# Design review: a nanobody against a Lachnospiraceae Hpt domain-containing protein

A methionine on a loop between helices is the most distinctive residue of this site on the target, an Hpt domain-containing protein from Lachnospiraceae. Several side chains of the binder, a 119-residue nanobody, gather around it.

Target sequence: MTEEMKRELEQAGIRTEQALERFMGNEMLLERFLKKFLDDPNYGKLMKAMEEGDPKRAFEAAHTLKGVAGNLSMEPLMDAAGRITEALRKDRWEEAEALKPRIRAVYEETAGALKRIF

Starting nanobody: QVKLEESGGGLVQAGRSLRLSCAASEHINGFFTMGWFRQAPGKERESVAVIINRDGYTSYADSVKGRFTISRDNAKKTLYLQMNSLKPEDTAVYYCAAVKPNSIAAMSWGQGTQVTVSS

The predicted pose of the binder on its target:
């Protein structure tokens, strides 16, 4: 990865030095997994489950998305998915629904940055 | 706290093989990434082999590619490094390392095992 790519990732809220440590200093692996994130189904699964009113599937998707974002140090997305996860863990469906616009905005910003960089 | 303990090091002739083991105190499928590092005298610690546990994807240093194989046994909570066609330049202390998913915590390290390859 170039220094410019790292700077653009940081501007999108991706903590690249922290993520790189989790990949044991392997920049090629980090880049591979950042590219692979664009094919991760969990955002789509979350949106579908919320549209269908399925709290169990919404929780599973949000929890998994939080984990994927966390492993890539996508802090805004990890935070947004985590808030939905906690609302659903507490059976607070209306609170989770109110968080939908925020996670949509954060996901689109994160995925958009990855599409521009890769 | 994760405990990692390496074993299987020793003195071996060039061209021979060794298999290193790393016993973990927890199930290894609970880690995001595991790997082997080595540090030769007077040199910095360097990555040798890495495995992403969920996908089984592996990556190797160019200097060991084709000779070394990283693998794991989830039932035994053990990570392995098969080292074939050993060379004197493979002489180093070998360390096992692991990182949990979603953690900001630093890597967990083993204490190391010495591998010495004589010509």
């Amino acid at each position: 990865m170039t220094e410019e790519m790292k700077r653009e990732l940081e501007q999108a809220g991706i903590r690249t030095e922290q993520a790189l440590e989790r990949f044991m200093g392997n920049e090629m692996l980090l880049e591979r997994f950042l590219k692979k994130f664009l094919d991760d189904p969990n955002y789509g699964k979350l949106m579908k489950a919320m549209e269908e009113g399925d709290p169990k599937r919404a929780f599973e998707a949000a929890h998994t998305l939080k984990g994927v974002a966390g492993n890539l140090s996508m802090e805004p997305l990890m935070d947004a998915a985590g808030r939905i996860t906690e609302a659903l863990r507490k059976d607070r469906w209306e609170e989770a629904e109110a968080l939908k616009p925020r996670i949509r905005a954060v996901y689109e910003e994160t995925a958009g940055a990855l599409k521009r960089i890769f | 706290q994760v405990k990692l303990e390496e074993s299987g090091g020793g003195l071996v002739q060039a061209g021979r093989s060794l298999r290193l083991s790393c016993a973990a105190s927890e199930h290894i499928n609970g880690f995001f990434t595991m790997g082997w590092f080595r540090q030769a005298p007077g040199k910095e610690r360097e990555s040798v082999a890495v495995i992403i546990n969920r996908d089984g994807y592996t990556s190797y240093a160019d200097s060991v590619k084709g000779r070394f194989t990283i693998s794991r046994d989830n039932a035994k909570k053990t990570l392995y490094l098969q080292m074939n066609s050993l060379k004197p330049e493979d002489t180093a202390v070998y360390y096992c390392a692991a990182v949990k998913p979603n953690s900001i915590a630093a890597m967990s390290w083993g204490q190391g095992t010495q591998v010495t390859v004589s010509s």

All structures and binding effects here are computed, and none is measured. Numbering is sequential along each chain and follows no antibody scheme.

The target's Met24 adjoins a hydrophobic patch of Phe23, Leu29 and Phe33, with the basic Arg22, Arg32 and Lys36 nearby. Each variant is compared with the running best, initially the starting nanobody.

## CDR1 and the methionine loop

G35L replaces a binder glycine that only grazes target Met24. With it in place, the target is predicted to be engaged far worse than by the running best. No reliable pose emerges, possibly because leucine takes space that the methionine needs.

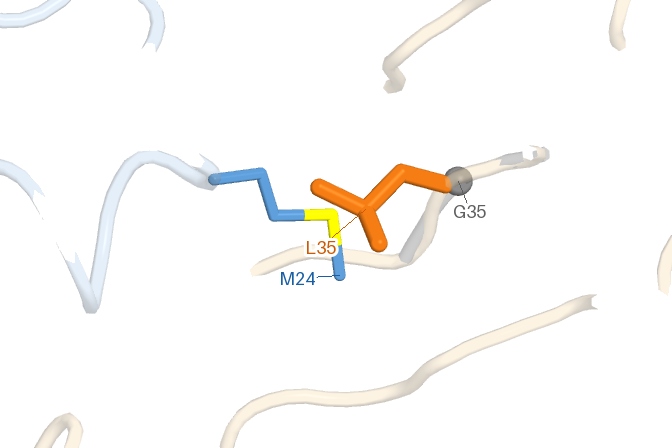
G35L laid onto the earlier design's pose near target Met24, with the old side chain gray, the new one orange and target residues blue. Only one of the repeated predictions is pictured each time, with dashes for its possible hydrogen bonds; the description keeps to bonds found in a majority of the models.

T33I changes a threonine that hydrogen-bonds to the backbone of target Arg22 and rests against Met24. After this substitution, predicted affinity is lower. Isoleucine contacts target Phe23 and Met24 but cannot make the bond, and binder Val50 loses target Leu29. Hydrophobic contact seems a poor exchange for the hydroxyl.

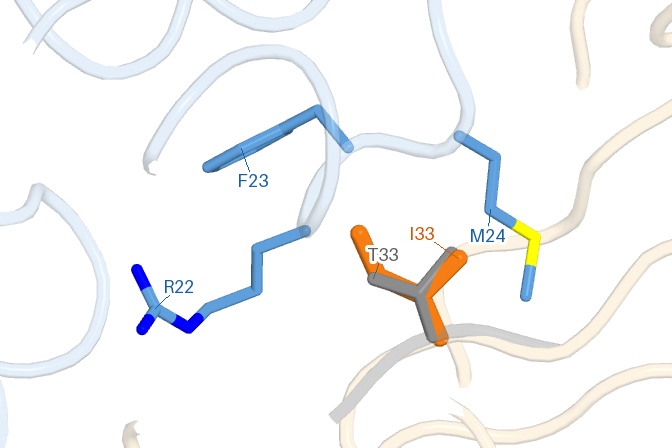
T33I with target Arg22, Phe23 and Met24.

M34Y alters a residue in marginal contact with target Met24. Placed in the running best, it shifts computed binding unfavorably. Tyrosine's contact is just as marginal, so the interface does not explain the loss.

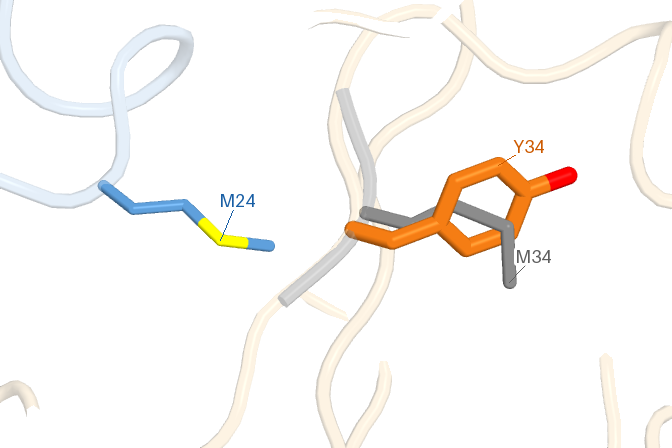
M34Y with target Met24.

F32N removes a ring lying against target Arg22, Phe23 and Asn71. This variant is flagged as probably far looser in the model. It has no dependable pose, suggesting that a small polar amide cannot replace the ring's broad surface.

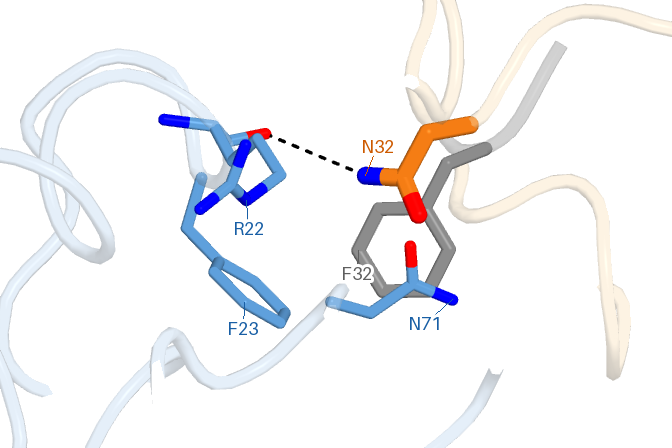
F32N with target Arg22, Phe23 and Asn71.

## CDR2, CDR3 and the flanking helices

Y57K and V99H come together, replacing a tyrosine against target Leu29 and Arg32 and a valine against target Arg22. Following both, the binder is expected to bind less tightly. Its pose is uncertain. Lysine may be repelled by the basic helix, but neither substitution is tested alone.

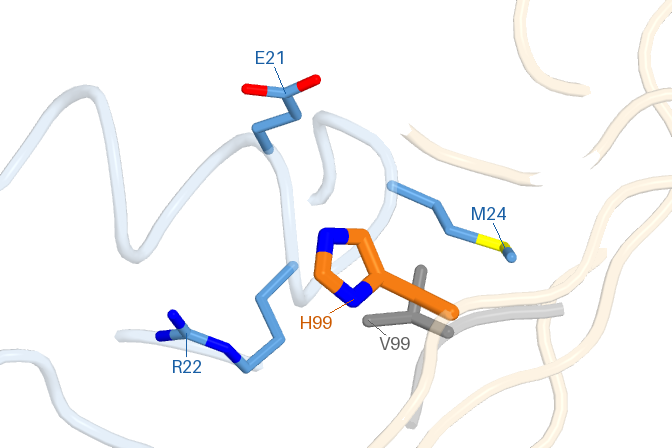
V99H with target Glu21, Arg22 and Met24.

Y57N changes only that tyrosine on target Leu29 and Arg32. The modelled complex is likely no different in strength from the running best. Asparagine hydrogen-bonds to Arg32, which may offset the lost packing. The substitution is not kept.

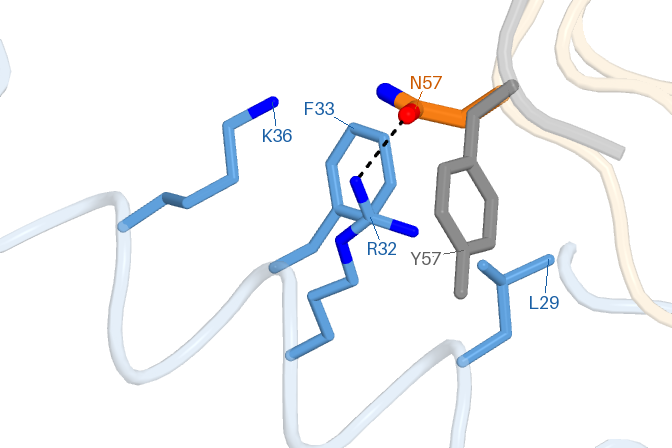
Y57N with target Leu29, Arg32, Phe33 and Lys36.

N102K replaces an asparagine that touches target Gly67 and bonds through its backbone to target Asn71. With lysine in place, predicted engagement is about as good as before, and asparagine stays. Packing moves to target Gly70 while the backbone bond survives, which may explain the tolerance.

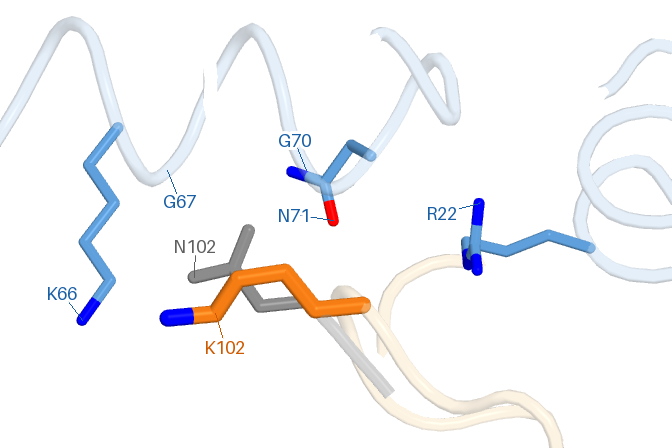
N102K with target Gly67, Gly70 and Asn71.

Y57D puts an acid in place of the tyrosine against target Leu29 and Arg32. Afterward, computed affinity is higher, and this variant becomes the running best. Aspartate contacts target Phe33 and forms a salt bridge with Lys36. Since the similarly sized asparagine gives no gain, charge is the likely cause.

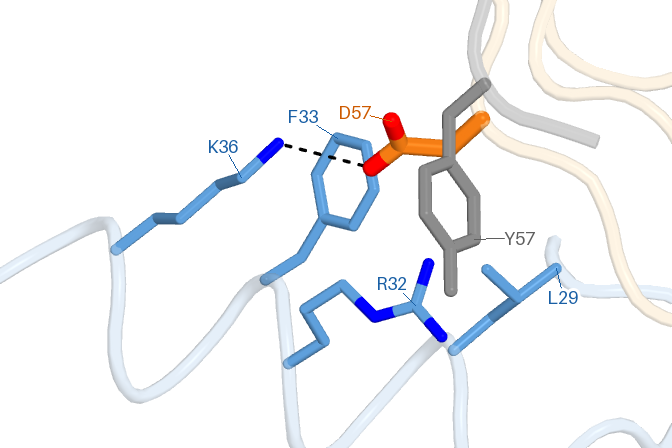
Y57D with target Leu29, Arg32, Phe33 and Lys36.

T58A trims a threonine that only brushes target Leu29 and Arg32. It leaves predicted binding about where it was and is not carried forward. Alanine brushes the same pair, so this side chain probably contributes little.

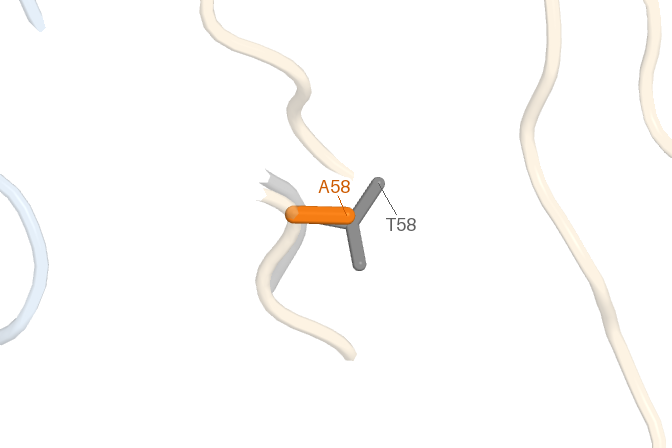
T58A, with no target residue close enough to draw.

N102T revisits the CDR3 asparagine, which in the current running best only skims target Arg22, Gly70 and Asn71. The prediction is probably indistinguishable from the running best, which stays unchanged. Threonine skims Arg22 alone, consistent with a peripheral side chain.

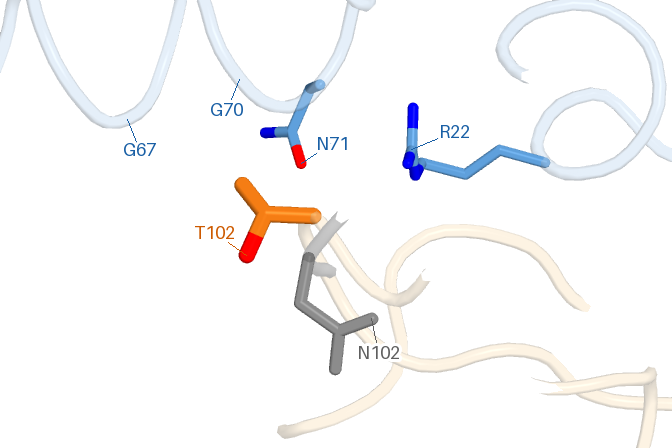
N102T with target Arg22, Gly67, Gly70 and Asn71.

## Around target Arg22, Phe23 and Met24

G35D adds a carboxylate at the glycine that grazes target Met24. Following this substitution, the binder is expected to bind far less tightly. No credible pose is found. Both a hydrophobic and a charged replacement fare badly, which points to a lack of room.

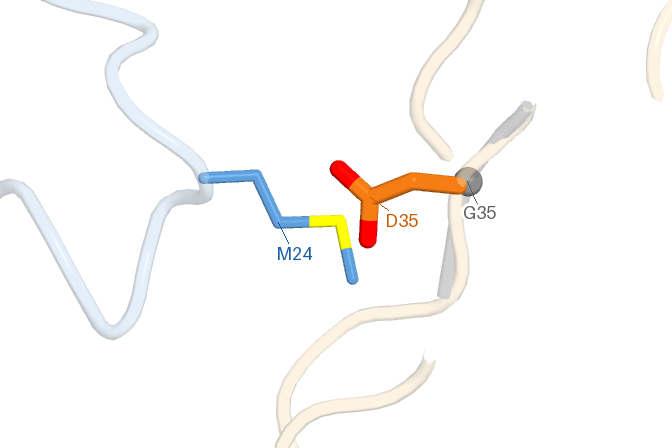
G35D laid onto the earlier design's pose near target Met24.

F32R and D57N replace the ring on target Arg22, Phe23 and Asn71 and the acid on target Phe33 and Lys36. The modelled complex is likely far looser, and its pose is unresolved. Arginine beside target Arg22 and loss of the salt bridge could both contribute.

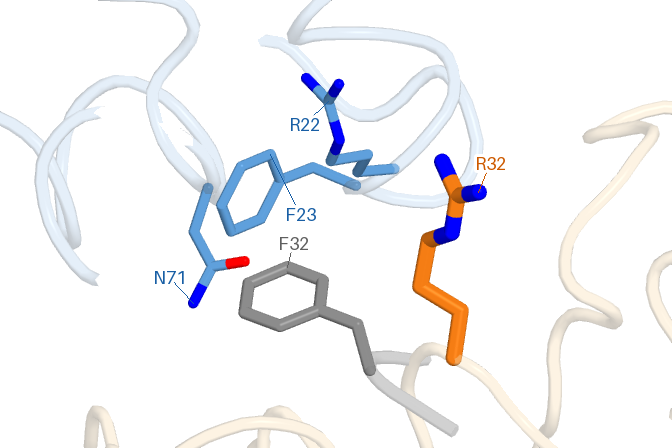
F32R with target Arg22, Phe23 and Asn71.

A105P changes a CDR3 alanine resting on target Glu21. With proline in place, the target is predicted to be engaged better, and the substitution joins Y57D in the running best. Proline covers target Gln18, Glu21 and Arg22. Its ring probably adds packing along the helix and may also stiffen the binder loop.

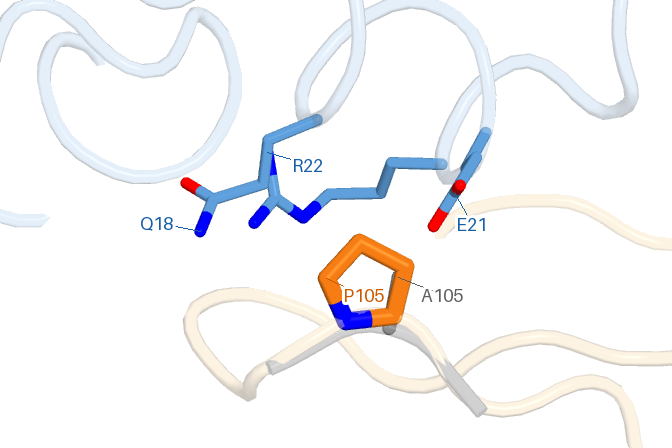
A105P with target Gln18, Glu21 and Arg22.

A97T enlarges an alanine that scarcely reaches target Met24. After the change, computed affinity is lower. Threonine now presses on Met24, but binder Val99 loses its own contact with it, suggesting that added bulk disturbs the fit around the methionine.

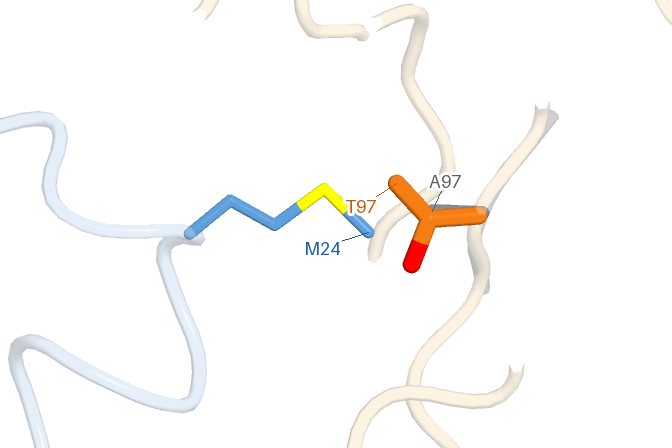
A97T with target Met24.

F32L and D55S change the ring on target Arg22, Phe23 and Asn71 and an aspartate that touches target Phe33 and pairs with Lys36. Together they shift predicted binding unfavorably. Leucine keeps Arg22 and Asn71 but misses Phe23, serine gives up the salt bridge and hardly reaches Phe33, and binder Val99 loses target Arg22. Either substitution could be responsible.

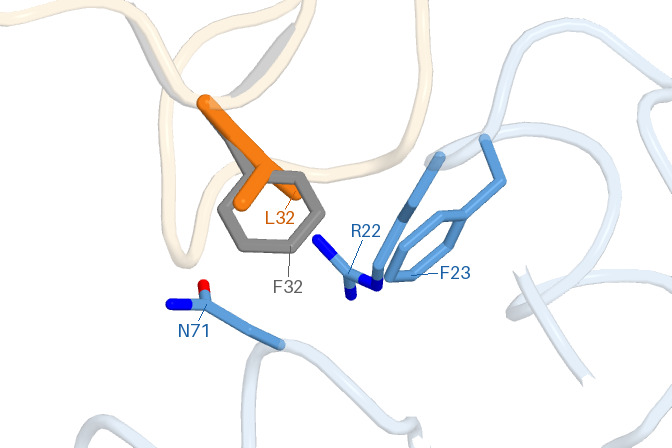
F32L with target Arg22, Phe23 and Asn71.

## The hydrophobic patch and its margins

N53I alters a CDR2 residue with no persistent target contact. It is flagged as probably tighter in the model and is carried forward. Isoleucine makes no lasting contact either, so the contacts leave this gain unexplained.

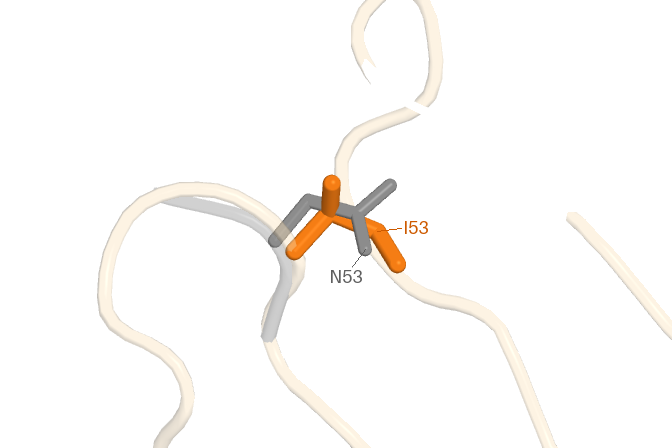
N53I, with no target residue close enough to draw.

T33F replaces the threonine that bonds to the backbone of target Arg22 and lies against Met24. Following it, the binder is expected to hold the target far less tightly. No trustworthy pose remains. Like isoleucine, phenylalanine lacks the hydroxyl, and its greater bulk may explain the larger penalty.

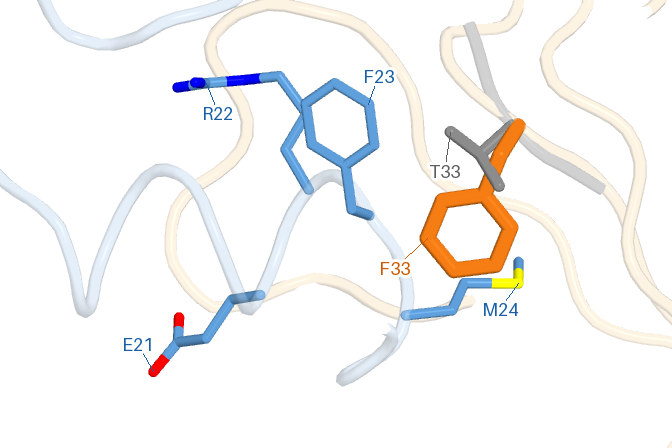
T33F laid onto the earlier design's pose, with target Glu21, Arg22, Phe23 and Met24.

I52V and P101H change an isoleucine on target Phe23, Leu29 and Phe33 and a proline just within reach of target Asn71. The computed complex is likely tighter, and both enter the running best. Valine keeps the same partners, while histidine hydrogen-bonds to Asn71. Binder Asp57 gains a salt bridge to target Arg32, and binder Val99 loses target Arg22. The new polar contacts plausibly help, but neither substitution can be credited alone.

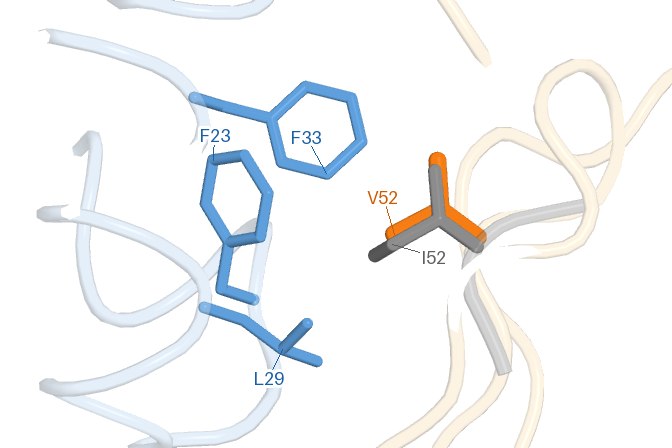
I52V with target Phe23, Leu29 and Phe33.

G30L adds a side chain at a CDR1 glycine that makes no consistent target contact. With it in place, predicted engagement is about the same, and it is not kept. Leucine also finds no steady partner, and binder Ala97 loses its packing against target Met24 at no evident cost.

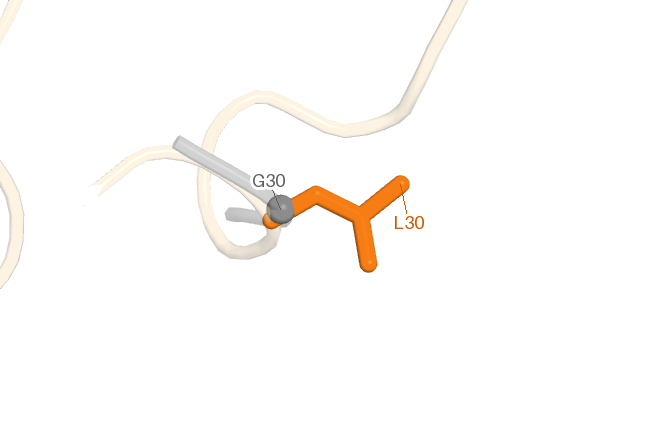
G30L, with no target residue close enough to draw.

## The whole interface

The best design carries I52V, N53I, Y57D, P101H and A105P, and is predicted to bind far better than the starting nanobody.

Final sequence: QVKLEESGGGLVQAGRSLRLSCAASEHINGFFTMGWFRQAPGKERESVAVIVIRDGDTSYADSVKGRFTISRDNAKKTLYLQMNSLKPEDTAVYYCAAVKHNSIPAMSWGQGTQVTVSS

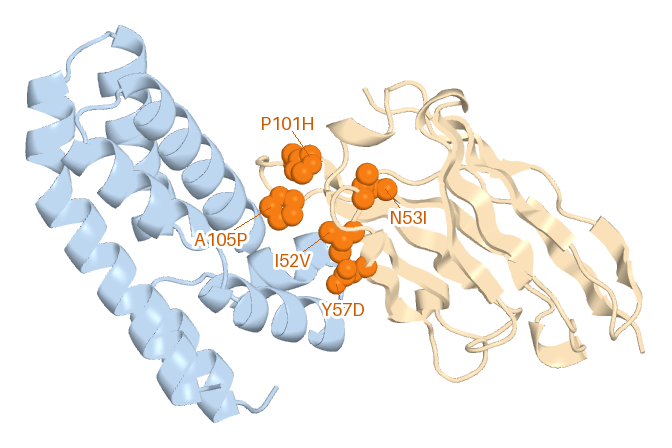
The final complex, with the target pale blue, the binder pale orange and side chains that differ from the start as orange spheres.

The predictions favor a close enclosure of target Met24 by binder Thr33, Phe37, Val50, Ala97, Val99 and Met107, with glycine at position 35. In CDR1 they favor an aromatic ring at 32, spanning target Arg22, Phe23 and Asn71, and a small hydroxyl side chain at 33 to bond with the Arg22 backbone.

In CDR2 they favor a branched hydrophobic residue at 52 on the target's hydrophobic patch, and acids facing its basic helix. The case for Asp57 is direct, whereas Asp55 is changed only in a pair. Isoleucine at 53 is preferred for no visible reason. In CDR3 they favor proline at 105 against the target helix and, tested only alongside Val52, histidine at 101 reaching target Asn71.

Binder positions 30, 58 and 102 tolerate the substitutions tried. The predictions argue against added bulk at 33, 34, 35 or 97, against giving up the ring at 32 and, more tentatively, against positive charge facing target Arg32 and Lys36.